# A nanobody against the C-terminal helix of ResA

The nanobody covers a largely hydrophobic helix at the C-terminal end of ResA, a thiol-disulfide oxidoreductase from Gammaproteobacteria. Tryptophans and leucines line this surface, with arginines alongside and a phenylalanine at the end of the chain.

Target: MPADPQLQLTDYQGQMVDIEALSHESPVLVYFWGTWCPICSTTSPKVNSLAESGSYPVVSIAVQSGSNQDIEQFMTEHSYSFTTINDEAGKIFSDWEGQVTPSYVVLKDGEMKQGLTGIQPEWSLRLRLWLSSLF

Starting nanobody: QVQLQESGGGLVQAGGSLRLSCAASGRNPSIDVQAWFRQTPGKEREFVAAIRWKGGKTLYADSVKGRLTISRGNAKNTVSLQMNVLKPDDTAVYYCAAFYVDGGLILLYWGQGTQVTVSS

Folding the sequences together gives this model.
Amino acid sequence: MPADPQLQLTDYQGQMVDIEALSHESPVLVYFWGTWCPICSTTSPKVNSLAESGSYPVVSIAVQSGSNQDIEQFMTEHSYSFTTINDEAGKIFSDWEGQVTPSYVVLKDGEMKQGLTGIQPEWSLRLRLWLSSLF
Amino acid sequence: QVQLQESGGGLVQAGGSLRLSCAASGRNPSIDVQAWFRQTPGKEREFVAAIRWKGGKTLYADSVKGRLTISRGNAKNTVSLQMNVLKPDDTAVYYCAAFYVDGGLILLYWGQGTQVTVSS
């Protein structure tokens, strides 16, 4: 389990994202991915669908995927709307003790409830978020 | 060695209702969550509804909210899916699933499936 990670971050558009505050209202899905990651091309559309449903906050962290402009272009090209932090150097991923992408963390009340890696269907992520909301 | 047996499928006209049941049997069933999924040919299985045994809390897919209701059945280790105001788009094989919770969500079993066909 990683040490106390930074939960107040800034998205690629300059807006503050307070993950800890969000997590006290609802479980939050934190999604680590990269534009270079082939498996992420399969999972990001599913994560985007979950984000667009509005059932749970989704915060993505784009790892080593270029500048803010590169992220903006990629998101537009793929019609992704999930809130995205640009982890250009990969420091956030490293501080969270991340090892592979895609990976997923379910956060509730400032605590990491579950961590997952690899291909995940939307229902798997949704059920895990729902289960975390019951505590 | 847990077995899930679905029942209650069939043919129904649009606007009609069906009630599906799923009975869990076998030795030492440590089931924490039961759920319904559905699948049409050529598509991935789609989540429909889930219920947590302890406390009876439920979750529904947006596409079925307000029309389908998951509940714990009257018989021991049984869950039901009441399906109202059925649409042709609800046509699918419906599968029961059982999950255990141990630090995370663990899929234990799928049932064999029961066909629901909604005619227009």

Numbering runs sequentially along each chain and follows no antibody scheme. All structures and changes in binding here are predictions, not measurements.

At the outset, nanobody framework residues F37 and F47 lie against target W123, CDR1 and CDR2 gather around target W130, and CDR3 meets target L127, R128 and L131. Every mutation is in the nanobody, and each mutant is built on and compared with the reference, the best design so far.

## 1. Position 52

With R to T at position 52, in CDR2, computed binding goes up. The arginine lay across target W130, L134 and F135, whereas threonine keeps only W130. Elsewhere, nanobody D32 reaches target F135, I106 meets target R128, and the G104 backbone hydrogen-bonds to target Q114, although V33, V101 and L105 lose contacts. A short, uncharged residue may let the loops settle better around this hydrophobic patch. This mutant becomes the reference.

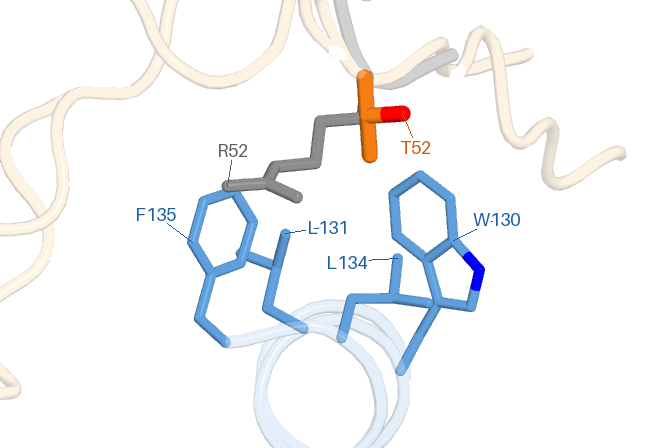
R to T at position 52, with the old side chain gray, the new one orange, and target W130, L131, L134 and F135 blue. Dashes in these pictures mark polar contacts in a single prediction; only those that persist from model to model count as bonds in the text.

## 2. Positions 59 and 99

Combining L to F at position 59 (CDR2) with F to L at position 99 (CDR3) is predicted to be damaging. F59 extends from target W130 to R126 and L127, but L99 loses its predecessor's hold on target L127, and the hydrogen bond to target Q114 disappears. Either mutation could be responsible, and neither is kept.

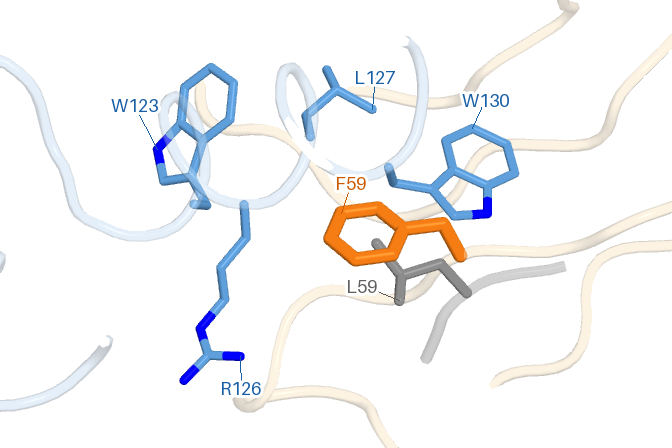
L to F at position 59, with target W123, R126, L127 and W130.

## 3. Position 101

V to I at position 101, in CDR3, is predicted to be tolerated. The longer side chain reaches target L131 and F135, where valine had no steady contact. However, nanobody D32 lets go of F135 and other CDR3 contacts reshuffle, so gains and losses may cancel. Valine stays.

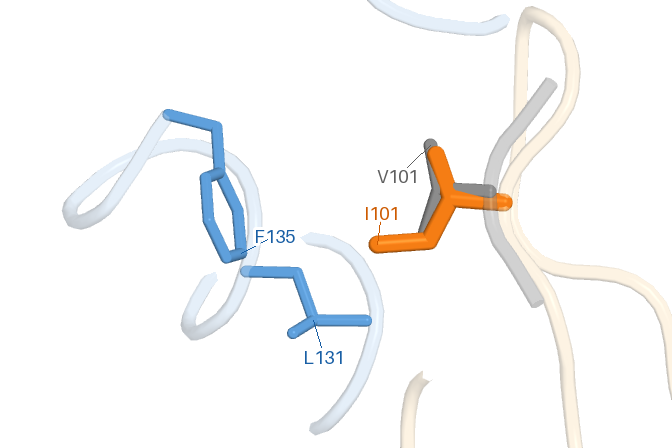
V to I at position 101, with target L131 and F135.

## 4. Positions 53 and 99

The mutant with W to L at position 53 (CDR2) and F to I at position 99 is expected to be a stronger binder. Neither residue at 53 touches the target steadily, and I99 only grazes target L131, where phenylalanine rested on L127. Meanwhile, nanobody V33 regains target W130 and L59 reaches target L127. The benefit may come from better seating of these neighbors, but cannot be assigned to either mutation. Both enter the reference.

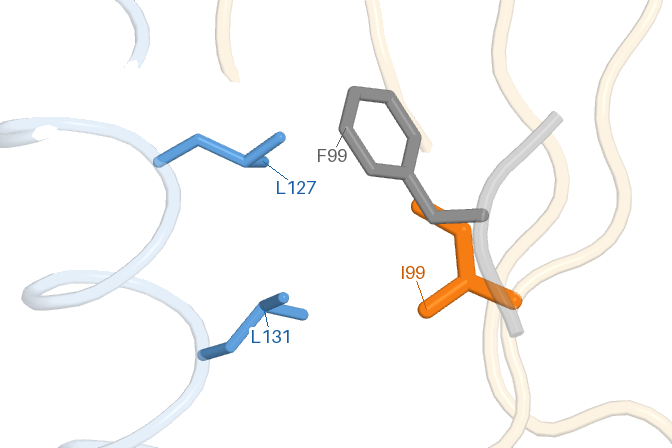
F to I at position 99, with target L127 and L131.

## 5. Position 108

Computed binding rises with L to F at position 108, in CDR3. Leucine made no steady contact, while the ring rests on target L127, and nanobody V101 returns to target L131. The larger hydrophobic group plausibly covers helix surface that leucine could not reach. This is the new reference.

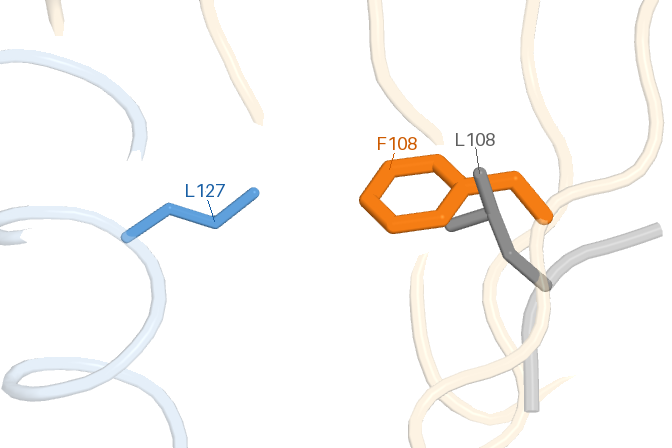
L to F at position 108, with target L127.

## 6. Position 31

I to P at position 31, in CDR1, leaves computed binding essentially unchanged. Neither residue engages the target steadily, and the loop seems to accept proline's restricted backbone. The reference stands.

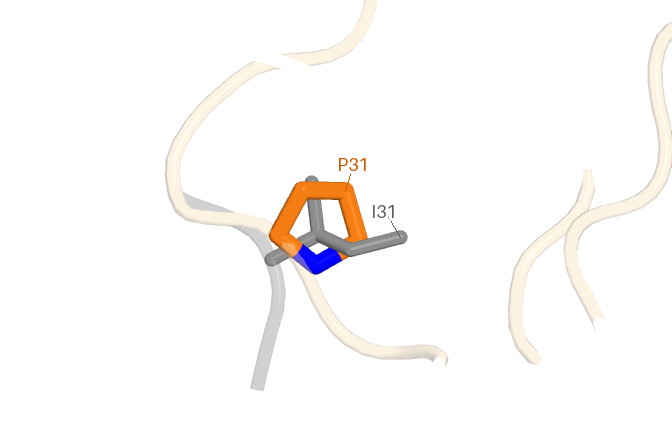
I to P at position 31, with no target residue near enough to draw.

## 7. Position 32

D to N at position 32, in CDR1, is predicted to be neutral. These similarly shaped side chains both lie against target F135, suggesting that the charge matters little. Aspartate remains.

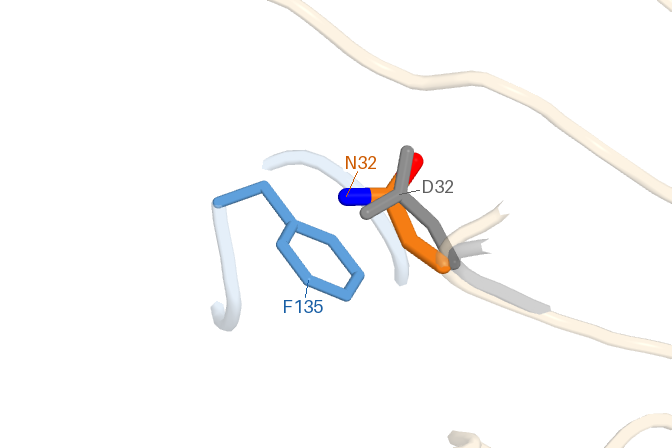
D to N at position 32, with target F135.

## 8. Position 57

Replacing K with I at position 57, in CDR2, is expected to give a comparable binder. Isoleucine keeps lysine's contact with target L134 and adds W130, yet the extra hydrophobic contact brings no clear benefit. It is not adopted.

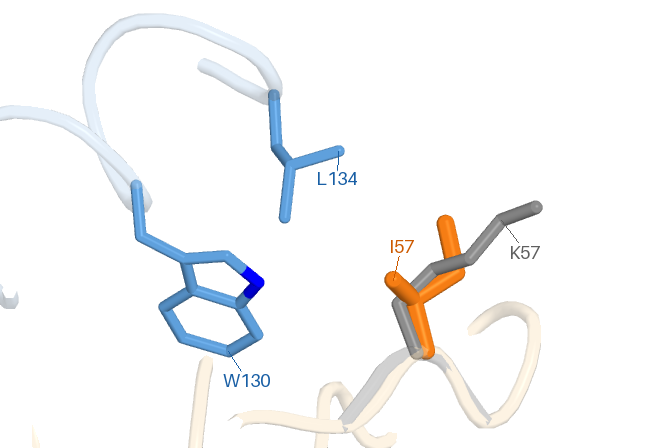
K to I at position 57, with target W130 and L134.

## 9. Positions 32 and 102

Together, D to N at position 32 and D to S at position 102 (CDR3) are predicted to be tolerated. N32 again sits against target F135, and neither residue at 102 has a steady partner. These negative charges appear dispensable, but the reference retains them.

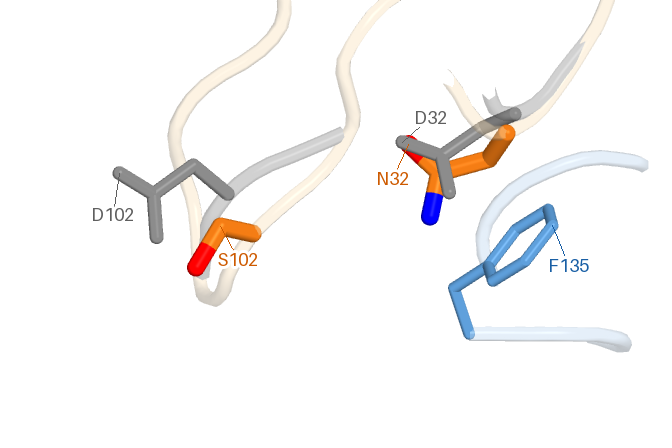
D to N at position 32 and D to S at position 102, with target F135.

## 10. Positions 57 and 106

Computed binding holds steady with K to R at position 57 and I to V at position 106 (CDR3). Arginine touches target L134 as lysine did, and valine preserves isoleucine's contacts with target Q114, R128 and L131. Both mutations are conservative, and neither is carried forward.

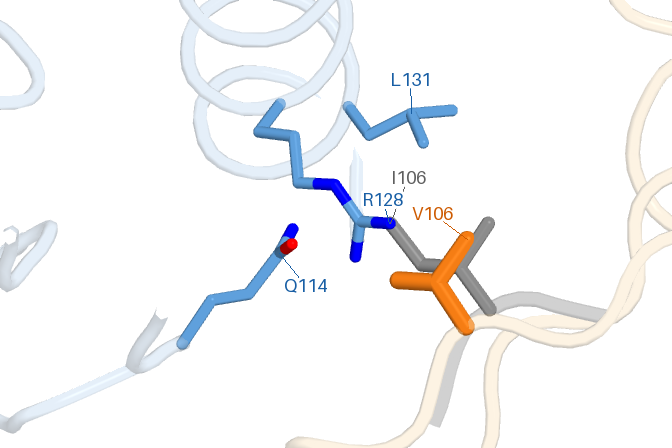
I to V at position 106, with target Q114, R128 and L131.

## 11. Position 58

T to L at position 58, in CDR2, makes little difference to computed binding. Both residues merely brush target W130, so the added hydrophobic bulk probably has little to lie against. Threonine stays.

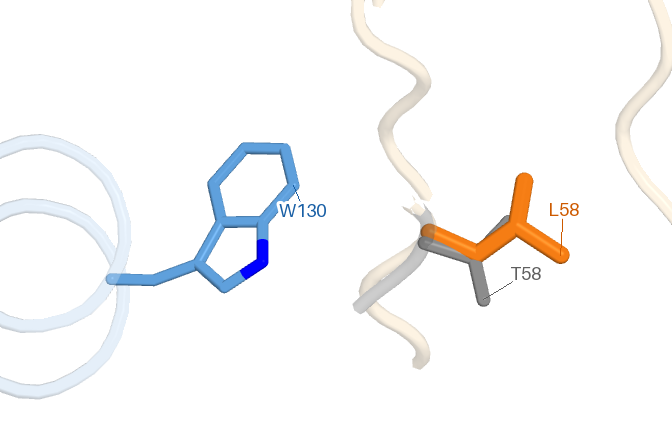
T to L at position 58, with target W130.

## 12. Position 99

With I to T at position 99, the nanobody is expected to be a weaker binder. Isoleucine's light touch on target L127 and L131 is lost, as is nanobody V33's contact with target W130. Threonine is also beta-branched, but smaller and polar, so isoleucine's hydrophobic bulk may support the surrounding packing. The reference keeps isoleucine.

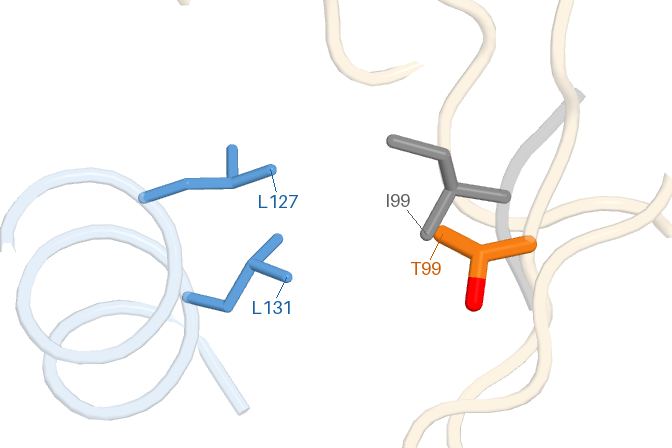
I to T at position 99, with target L127 and L131.

## 13. Position 50

A to I at position 50, in CDR2, is predicted to be severely damaging. Alanine sits against target W130. Isoleucine touches both W130 and L127, but nanobody V33 loses W130. The likely explanation is crowding, with a branched side chain intruding on the space the tryptophan needs. Alanine is retained.

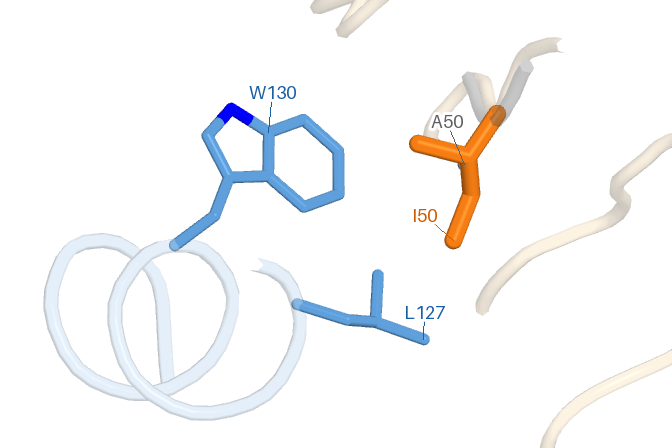
A to I at position 50, with target L127 and W130.

## 14. Positions 57 and 103

Pairing K to R at position 57 with G to R at position 103 (CDR3) leaves computed binding about level. R57 stays on target L134, while R103 gives up glycine's faint contact with target K113 and Q114. A hydrogen bond from the nanobody T58 backbone to target W130 appears, without evident gain. The reference is unchanged.

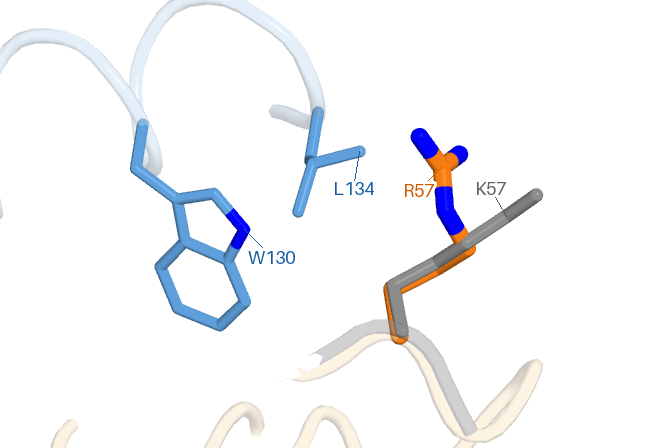
K to R at position 57, with target W130 and L134.

## 15. Positions 51 and 59

Computed binding goes down with I to L at position 51 and L to D at position 59, both in CDR2. Either residue at 51 only skims target W130. D59 keeps W130 and forms a salt bridge with target R126, but loses L127. Nanobody E44 pairs with target K46 and the R45 backbone hydrogen-bonds to target W123, while nanobody K65 comes close to the like charge of target R126.

The new polar interactions may not repay the cost of putting a carboxylate against a hydrophobic surface, although position 51 could also contribute. Both mutations are dropped.

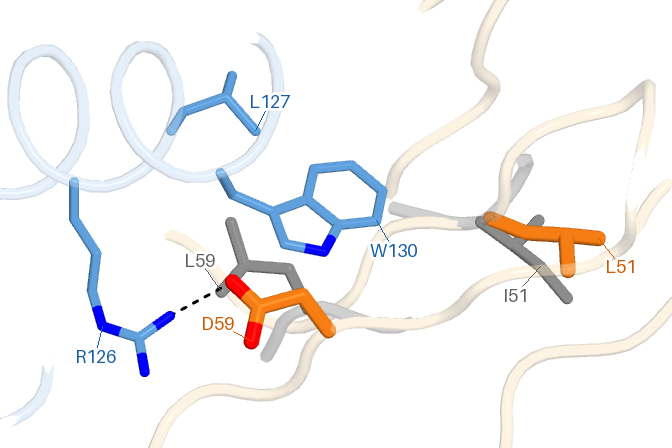
L to D at position 59 and I to L at position 51, with target R126, L127 and W130.

## 16. Position 57

K to A at position 57 is predicted to be tolerated. Even alanine reaches target L134, which suggests that this contact needs neither length nor charge. Lysine remains.

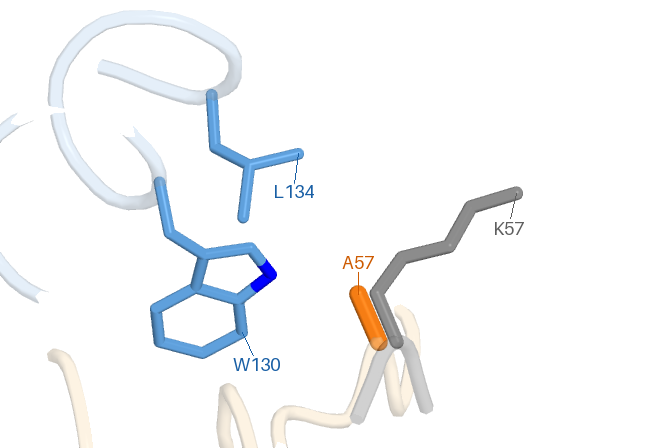
K to A at position 57, with target W130 and L134.

## 17. Position 104

The mutant carrying G to L at position 104, in CDR3, is expected to bind about as well as the reference. Glycine grazed target K113 and Q114, whereas leucine lies against M112 and K113. Added contact at this edge of the site seems to count for little, and glycine stays.

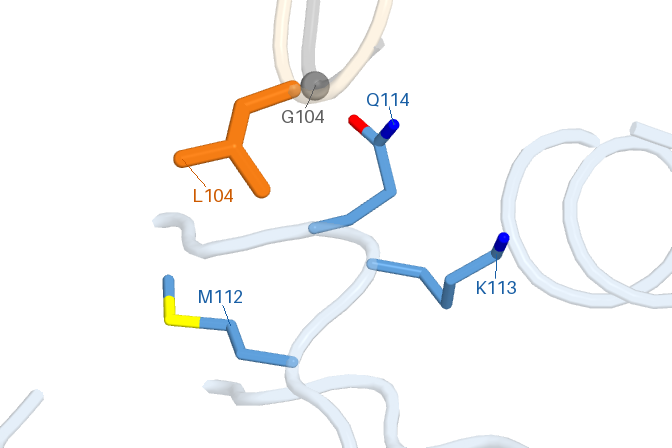
G to L at position 104, with target M112, K113 and Q114.

## What this target wants

The best design is mutant 5, which carries R to T at position 52, W to L at position 53, F to I at position 99 and L to F at position 108. It is expected to be a much stronger binder than the starting nanobody, and its interface is modelled with confidence.

Final nanobody: QVQLQESGGGLVQAGGSLRLSCAASGRNPSIDVQAWFRQTPGKEREFVAAITLKGGKTLYADSVKGRLTISRGNAKNTVSLQMNVLKPDDTAVYYCAAIYVDGGLILFYWGQGTQVTVSS

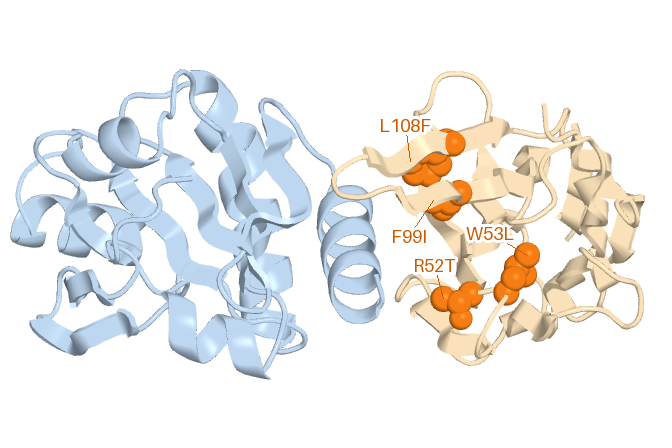
The final complex, with the target pale blue, the nanobody pale orange, and side chains that differ from the start as orange spheres.

The predictions favor a close hydrophobic fit along the helix. Nanobody V33, A50, T52 and L59 surround target W130, with a very small side chain preferred at 50 and short, uncharged threonine over arginine at 52. In CDR3, they favor an aromatic ring at 108 against target L127 and hydrophobic isoleucine over threonine at 99. Branched aliphatic residues at 101 and 106 cover target L131. Framework F37 and F47 cover target W123, though neither was varied.

Nanobody positions 31, 32, 57, 58 and 102 to 104 accept the mutations tried without predicted gain. The predictions argue most strongly against bulk at 50, and also against a small polar residue at 99. Leucine is the safer choice at 59, although its aromatic and acidic replacements were only tried alongside other mutations. An extra contact or salt bridge does not by itself promise stronger computed binding on this surface.